# Antibody interface replacements against a HicB family antitoxin

A lysine on a strand of the target sits at the centre of this site, within reach of all three heavy-chain binding loops. The target is a type II toxin-antitoxin system HicB family antitoxin from a Chloroflexota bacterium, possibly one domain of it, and the binder is an antibody Fv. All structures and binding effects are computed, not measured.

Target sequence: MNPQHYSMLIQWDDEDNIYIVSIPELKLKTHGKTYDEAVKNALEVIELWLEVATSDGRPIPPPQKYVA

Starting design: VH: EVQLVQSGAEVKKPGSSVKVSCKASGGSFSNYHINWVRQAPGQGLEWMGGIDPFFGTTNYAQKFQGRVTITADESTSTAYMELSSLRSEDTAVYFCARGGPNGIFGLDIWGQGTMVTVSS VL: QSVLTQPPSASGTPGLRVTISCSGSSSNIGRYLVNWYQHLPGTAPKLLIHSNLSRPSGVPDRFSGSKSGTSASLAISGLQSEDEADYYCAAWFITSFSWVFGGGTKLTVL

The predicted pose of the binder on its target:
Amino acid sequence: MNPQHYSMLIQWDDEDNIYIVSIPELKLKTHGKTYDEAVKNALEVIELWLEVATSDGRPIPPPQKYVA
Amino acid sequence: EVQLVQSGAEVKKPGSSVKVSCKASGGSFSNYHINWVRQAPGQGLEWMGGIDPFFGTTNYAQKFQGRVTITADESTSTAYMELSSLRSEDTAVYFCARGGPNGIFGLDIWGQGTMVTVSS
Amino acid sequence: QSVLTQPPSASGTPGLRVTISCSGSSSNIGRYLVNWYQHLPGTAPKLLIHSNLSRPSGVPDRFSGSKSGTSASLAISGLQSEDEADYYCAAWFITSFSWVFGGGTKLTVL
């Protein structure tokens, strides 16, 4: 699975002054102080999730696909 | 500044239930997992379960599956842990704890703890 | 559920270095991210180390974490009397969104 194929919803949070990234296929979240940092952290948690799930033989939800 | 403030100490009889609250202030509520960790006298820390208020998902330690229910109320920024069918070995201090949106950054904000005593 | 094993106690001399070990009961501990918590009885636990070796802001650099194979270690250099506390390792399981704590180590400063 390519981590960059998973969906990201990136939102600014005024209360904590951070960007929150939600990854709905895996029900993961992360954050960053900048947009670039938030995306980088999101890719890292997706990679870790996929690595552990593969090693444990867990089902891996497929990335959502764009529908034209 | 983010703070977690828990409800006060409780004394319960065996067979009853207890519901402990954990109110978050000073930050976003739904962005973070709220976890429950207890410590019985003379024992170590024990994770019971947690909730992601954004996705509405809960996860429980196998030991507590079926006896624990964790919920969240976003309108009041409050998480709850209810433990049923109480026994004397459930006497413990119960903590709520929060970390970043995932566990990579650890549990960095902890409530003050709630003592629950189960005695006949 | 994975079991994390710690020695029940450890001791160290003021000004010197002490290490506290944490070992997994399975061959998979090398993939788990390990945290360390300091717990003074009567207070809430305090996060010392996350992601195996990272210190949160405000934690002195005399606390350090490491991981090798199926074991993790917390090292405390320049040991001080106020470091006398219980220390817990914990692992976070990203796919099940769950935590497991080690049994804890009571550190005595002599």
């Amino acid at each position: 699975m390519n981590p960059q194929h998973y969906s990201m919803l990136i939102q600014w949070d005024d209360e904590d002054n951070i960007y929150i990234v939600s990854i709905p296929e895996l029900k993961l979240k992360t954050h960053g102080k900048t947009y670039d940092e938030a995306v980088k952290n999101a890719l890292e948690v997706i990679e870790l999730w996929l690595e552990v799930a593969t090693s444990d033989g867990r089902p891996i939800p497929p990335p959502q696909k764009y529908v034209a | 500044e983010v703070q977690l403030v828990q409800s006060g100490a409780e004394v319960k009889k065996p067979g009853s239930s207890v519901k402990v609250s954990c109110k978050a202030s000073g930050g976003s509520f739904s962005n973070y997992h709220i976890n429950w960790v207890r410590q019985a006298p003379g024992q170590g820390l024990e994770w019971m379960g947690g909730i992601d208020p954004f996705f509405g998902t809960t996860n429980y330690a196998q030991k507590f599956q079926g006896r624990v229910t964790i919920t969240a109320d976003e309108s009041t920024s409050t998480a709850y842990m209810e433990l049923s069918s109480l026994r004397s070995e459930d006497t413990a201090v119960y903590f709520c704890a929060r970390g970043g949106p995932n566990g990579i950054f650890g549990l960095d904000i902890w409530g003050q703890g709630t003592m629950v005593t189960v005695s006949s | 559920q994975s079991v994390l094993t710690q020695p029940p106690s450890a001791s160290g001399t003021p000004g010197l270095r002490v290490t506290i070990s944490c070992s997994g009961s399975s061959s998979n501990i090398g993939r788990y991210l390990v945290n360390w918590y300091q717990h003074l009885p009567g207070t809430a636990p305090k996060l010392l180390i996350h992601s195996n070796l990272s210190r949160p802001s405000g934690v002195p650099d005399r606390f350090s974490g490491s991981k090798s194979g199926t074991s993790a270690s917390l090292a405390i250099s320049g040991l001080q009397s106020e470091d006398e506390a219980d220390y817990y390792c914990a692992a976070w399981f990203i796919t099940s969104f769950s935590w497991v704590f080690g049994g804890g180590t009571k550190l005595t400063v002599l």

Numbering is sequential along each chain. HC and LC mark the antibody's heavy and light chains, and unmarked residues belong to the target. Each trial modifies the template, the best design so far.

## Trial 1

In silico, S to D at HC position 28, S to Y at HC 30 and F to L at HC 54 should sharply lower affinity. No reliable pose emerges. In the template, HC S28 hydrogen-bonds to D13 and E15, the HC S30 backbone bonds to K29, and HC F54 rests on S22 and K29. An aspartate beside that acidic pair may be repelled.

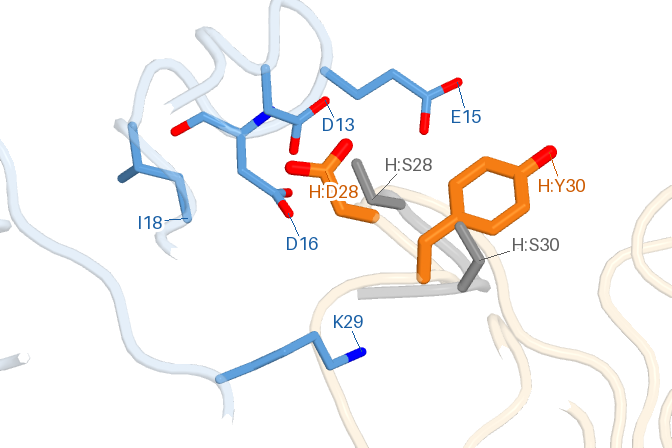
Replacements S to D at HC 28 and S to Y at HC 30, overlaid on the template pose near D13, E15 and K29, with old side chains gray, new ones orange and target residues blue. Dashes in these pictures mark polar contacts in a single prediction; the text follows the consensus of the predictions, so the two can differ.

## Trial 2

Predicted affinity after P to L at HC position 101 and F to V at HC 105: essentially unchanged. Leucine preserves the proline's packing on K29, T30 and H31, while valine loses the phenylalanine's contact with H31, which appears dispensable here.

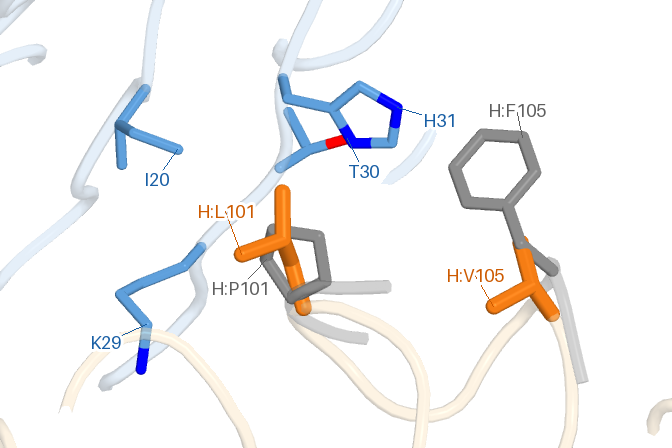
P to L at HC 101 and F to V at HC 105, with K29, T30 and H31.

## Trial 3

Combining R to M at LC position 31, I to N at LC 94 and T to L at LC 95 is likely very detrimental to binding. The pose is uncertain. Methionine cannot form the arginine's salt bridge to D56, and polar asparagine seems ill suited to the isoleucine's hydrophobic site on L28, L48, W49 and V52.

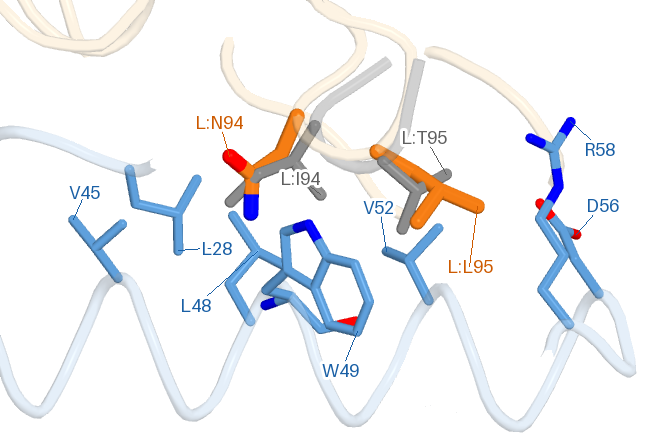
I to N at LC 94 and T to L at LC 95, with L48, W49 and V52.

## Trial 4

This trial tests F to I at HC position 54, P to D at HC 101, F to L at HC 105 and T to S at LC 95. Computed verdict: a large loss, with no dependable pose. Placing a charge where proline packs against the K29 to H31 strand is one plausible cause.

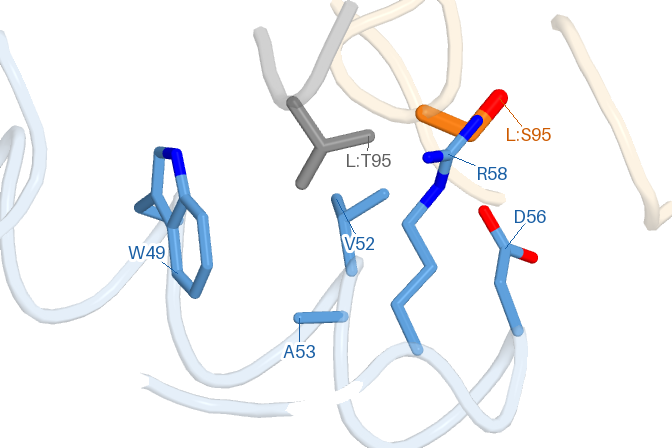
T to S at LC 95, overlaid on the template pose near W49, V52 and R58.

## Trial 5

In silico, S to T at HC position 28, F to L at HC 105, I to L at LC 94 and T to S at LC 95 should lower affinity. These replacements are conservative, so shape may matter at the D13 and W49 patches, but the pose is too uncertain to tell.

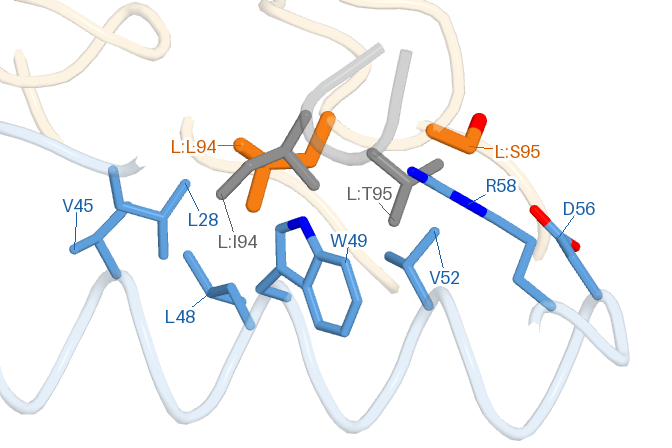
I to L at LC 94 and T to S at LC 95, with L28, L48 and W49.

## Trial 6

Predicted affinity after Y to D at HC position 32 and F to Y at HC 54: reduced. The binding mode is unresolved. HC Y32 normally lies against D16 and hydrogen-bonds to it, so an aspartate would probably set like charges together.

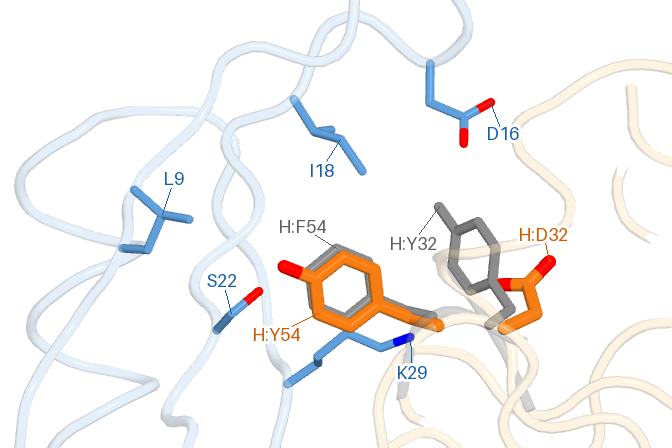
Y to D at HC 32 and F to Y at HC 54, with D16, S22 and K29.

## Trial 7

Pairing N to S at HC position 102 with L to S at LC 53 is likely beneficial for binding. The asparagine hydrogen-bonds to T30 and the K29 backbone, whereas serine only grazes K29, T30 and V45. LC 53 makes no stable contact in either form, so the contacts do not explain the gain. Both replacements enter the template.

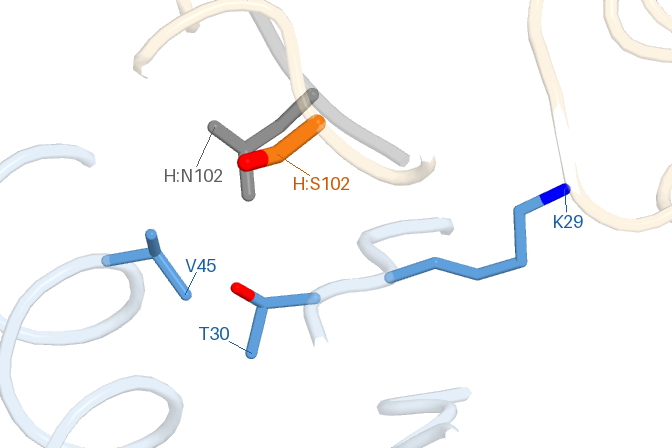
N to S at HC 102, with K29, T30 and V45.

## Trial 8

The replacements are G to D at HC position 26, S to V at HC 28, I to L at HC 104 and F to M at LC 97. Computed verdict: a loss. Leucine still packs on V45, but valine forfeits the hydrogen bond to D13, aspartate approaches acidic E15, and methionine gives up most of the packing on K27 and L28. Any of these could contribute.

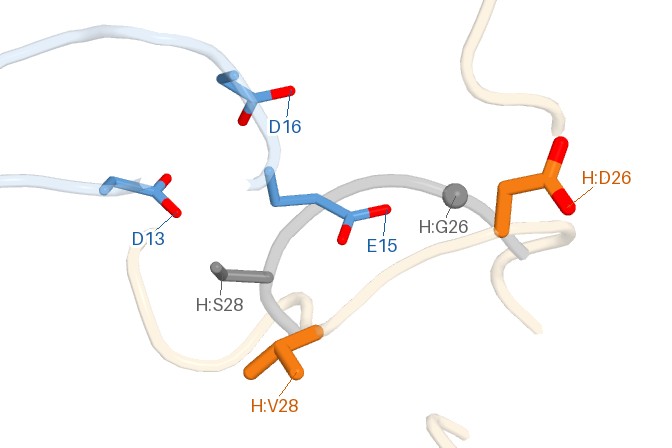
G to D at HC 26 and S to V at HC 28, with D13, E15 and D16.

## Trial 9

In silico, G to S at HC position 100, F to Y at HC 105, D to E at HC 108 and F to Y at LC 93 should greatly raise affinity. HC S100 and HC Y105 only brush H31, and the other two make no stable contact. Nearby, HC P101 gains packing on I20 and HC S102 on T30, while HC I104 leaves V45. The loop may seat better against the strands. All four are carried forward.

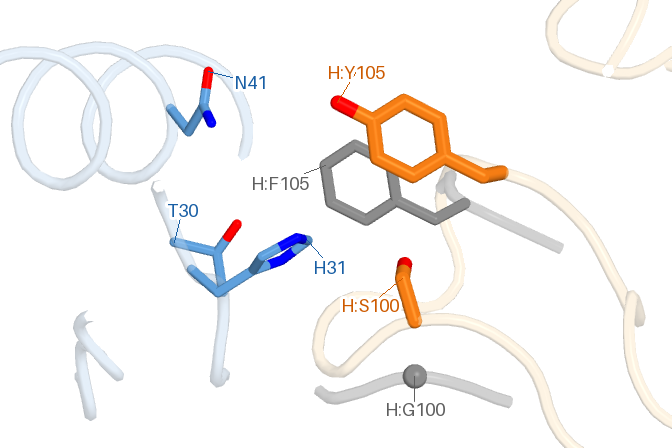
G to S at HC 100 and F to Y at HC 105, with T30, H31 and N41.

## Trial 10

Predicted affinity after S to G at HC position 102, Y to A at LC 32, I to F at LC 94 and T to R at LC 95: greatly reduced. Glycine loses the backbone bond to K29, alanine leaves V52, and phenylalanine misses L28 and V45. Arginine trades packing on W49, V52 and A53 for a salt bridge to D56, which apparently cannot offset these losses.

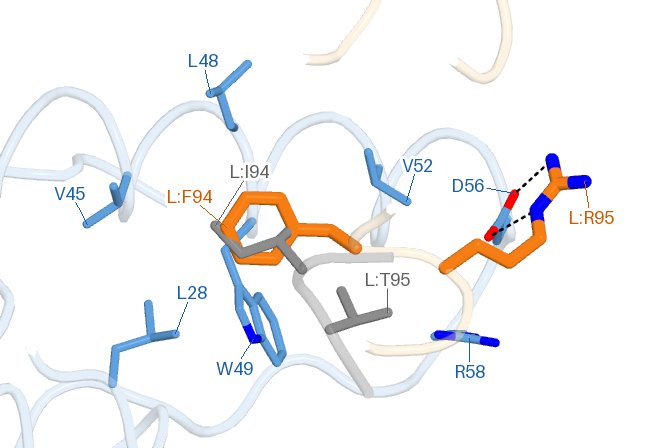
I to F at LC 94 and T to R at LC 95, with W49, V52 and D56.

## Trial 11

Combining N to T at HC position 31, Y to T at LC 32 and T to S at LC 95 is likely neutral for binding. HC T31 keeps I20 and exchanges hydrogen bonds to D13 and D16 for a backbone bond to K29. LC S95 retains W49, V52 and A53. Contacts from LC 32 to V52, LC 95 to R58 and LC R31 to D56 lapse, suggesting some tolerance at this edge.

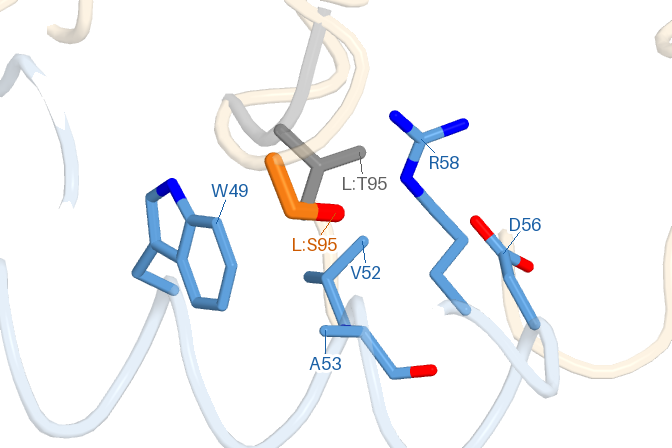
T to S at LC 95, with W49, V52, A53 and R58.

## Trial 12

This trial tests G to A at HC position 27, F to Y at HC 54 and Y to G at LC 32. Computed verdict: a gain. HC 27 still skims E15 and D16, tyrosine keeps the ring on S22 and K29, and LC 32 loses V52. No new contact accounts for the improvement. All three join the template, which suggests that the aspartate was the liability in trial 6.

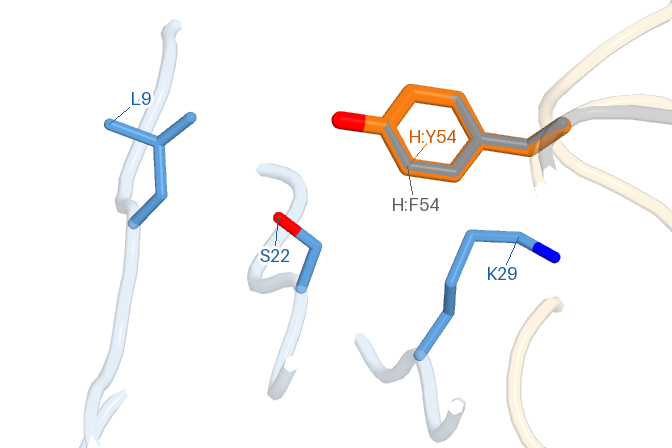
F to Y at HC 54, with S22 and K29.

## Trial 13

In silico, P to D at HC position 101 and Y to F at HC 105 should sharply lower affinity. Phenylalanine keeps H31, but aspartate shifts to L28 and K29, abandoning I20, T30 and H31. Since leucine is tolerated in trial 2, this position seems to prefer a nonpolar side chain.

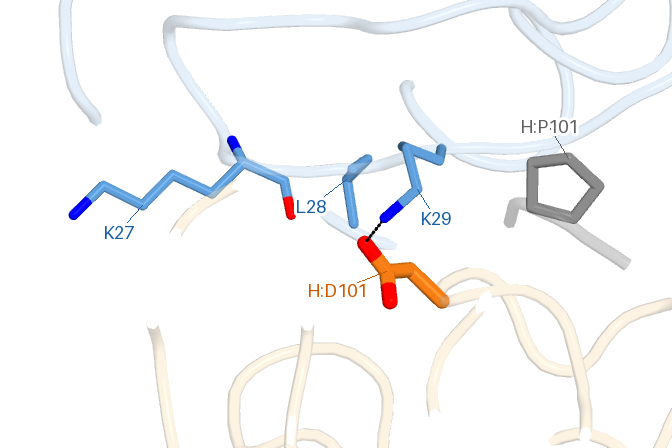
P to D at HC 101 near K27, L28 and K29, with the template overlaid on the new pose.

## Trial 14

Predicted affinity after S to K at HC position 28, D to W at HC 52 and P to T at HC 101: greatly reduced. Lysine forms no salt bridge with the acidic patch, bonding only through its backbone to E15. Tryptophan replaces the salt bridge to K29 with packing, and threonine bonds to the T30 backbone but loses I20 and H31. The new contacts appear to be poor substitutes.

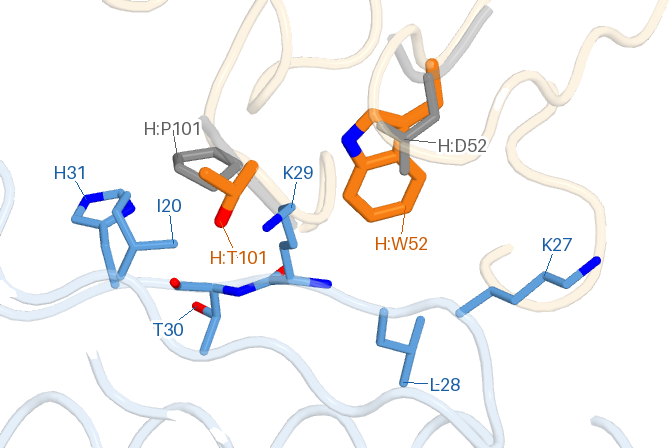
D to W at HC 52 and P to T at HC 101, with I20, K29 and T30.

## Trial 15

Combining S to I at HC position 28, Y to S at HC 32 and T to L at LC 95 is likely detrimental to binding. Leucine preserves the threonine's packing. The cost more probably arises at the acidic patch, where isoleucine touches D13 without hydrogen bonding and serine falls short of D16.

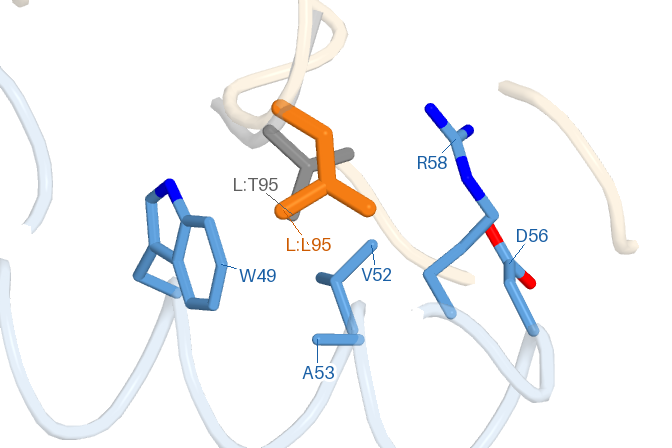
T to L at LC 95, with W49, V52, A53 and R58.

## Trial 16

The replacements are S to N at HC position 28, Y to L at HC 54 and Y to I at HC 105. Computed verdict: a large loss. Asparagine still hydrogen-bonds to D13, but HC L54 loses S22 and HC I105 loses H31. Because trial 2 tolerates losing H31, the missing ring at HC 54 is the stronger suspect.

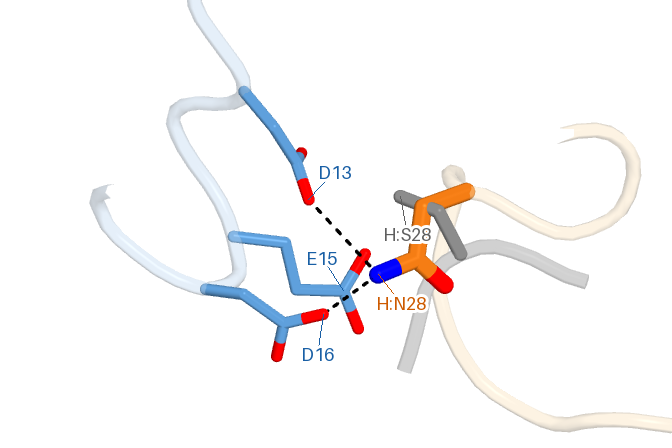
S to N at HC 28, with D13, E15 and D16.

## Trial 17

In silico, Y to H at HC position 32 and F to N at HC 55 should sharply lower affinity. Histidine scarcely reaches D16, and asparagine loses the ring's packing on P24, K27 and L28. HC S28 also loses its bonds to D13 and E15, so the disturbance may extend across both loops.

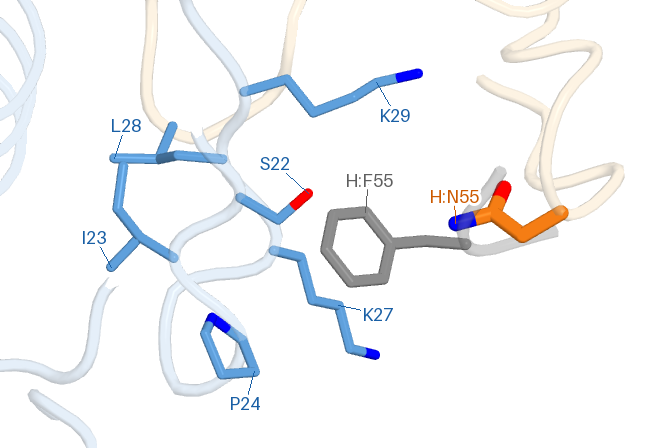
F to N at HC 55, with P24, K27 and L28.

## Trial 18

Predicted affinity after S to R at HC position 28 and Y to H at HC 32: about unchanged. Arginine replaces the serine's side-chain hydrogen bonds with salt bridges to D13, D14 and E15, possibly offsetting histidine's weak contact with D16. The template stays.

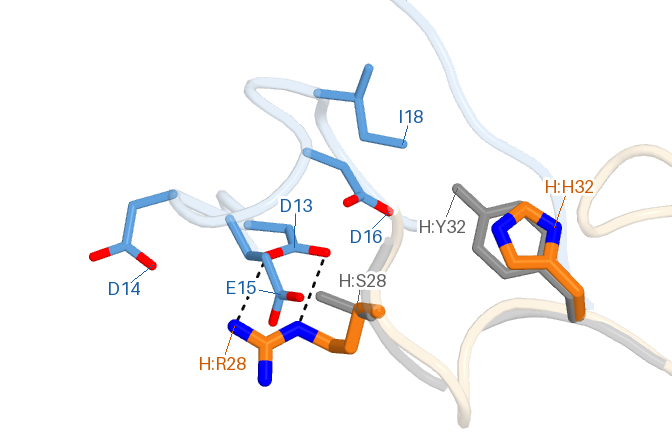
S to R at HC 28 and Y to H at HC 32, with D13, D14, E15 and D16.

## Final design and target preferences

The best design is that of trial 12, which also carries the replacements from trials 7 and 9. Its modelled interface is confident, and its predicted binding is far better than at the start.

Final design: VH: EVQLVQSGAEVKKPGSSVKVSCKASGASFSNYHINWVRQAPGQGLEWMGGIDPYFGTTNYAQKFQGRVTITADESTSTAYMELSSLRSEDTAVYFCARGSPSGIYGLEIWGQGTMVTVSS VL: QSVLTQPPSASGTPGLRVTISCSGSSSNIGRGLVNWYQHLPGTAPKLLIHSNSSRPSGVPDRFSGSKSGTSASLAISGLQSEDEADYYCAAWYITSFSWVFGGGTKLTVL

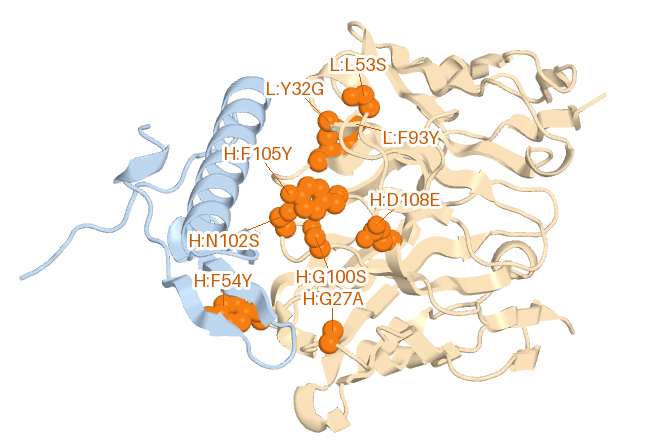
The final complex, with the target pale blue, the binder pale orange and the replaced side chains as orange spheres.

Because replacements come in groups, preferences at single positions are inferred. At D13, E15 and D16, the predictions favor hydrogen-bond donors: serine or possibly arginine at HC 28, asparagine at HC 31 and tyrosine at HC 32. Around K29 they favor aspartate at HC 52, aromatic rings at HC 54 and 55, nonpolar proline or leucine at HC 101 and serine at HC 102. On the helical face bearing L48, W49 and V52, they favor isoleucine at LC 94 beside threonine or serine at LC 95.

The changes to avoid are acidic residues facing the acidic patch, aliphatic ones at HC 28 or 54, polar ones at HC 55 or 101, and replacement of LC I94.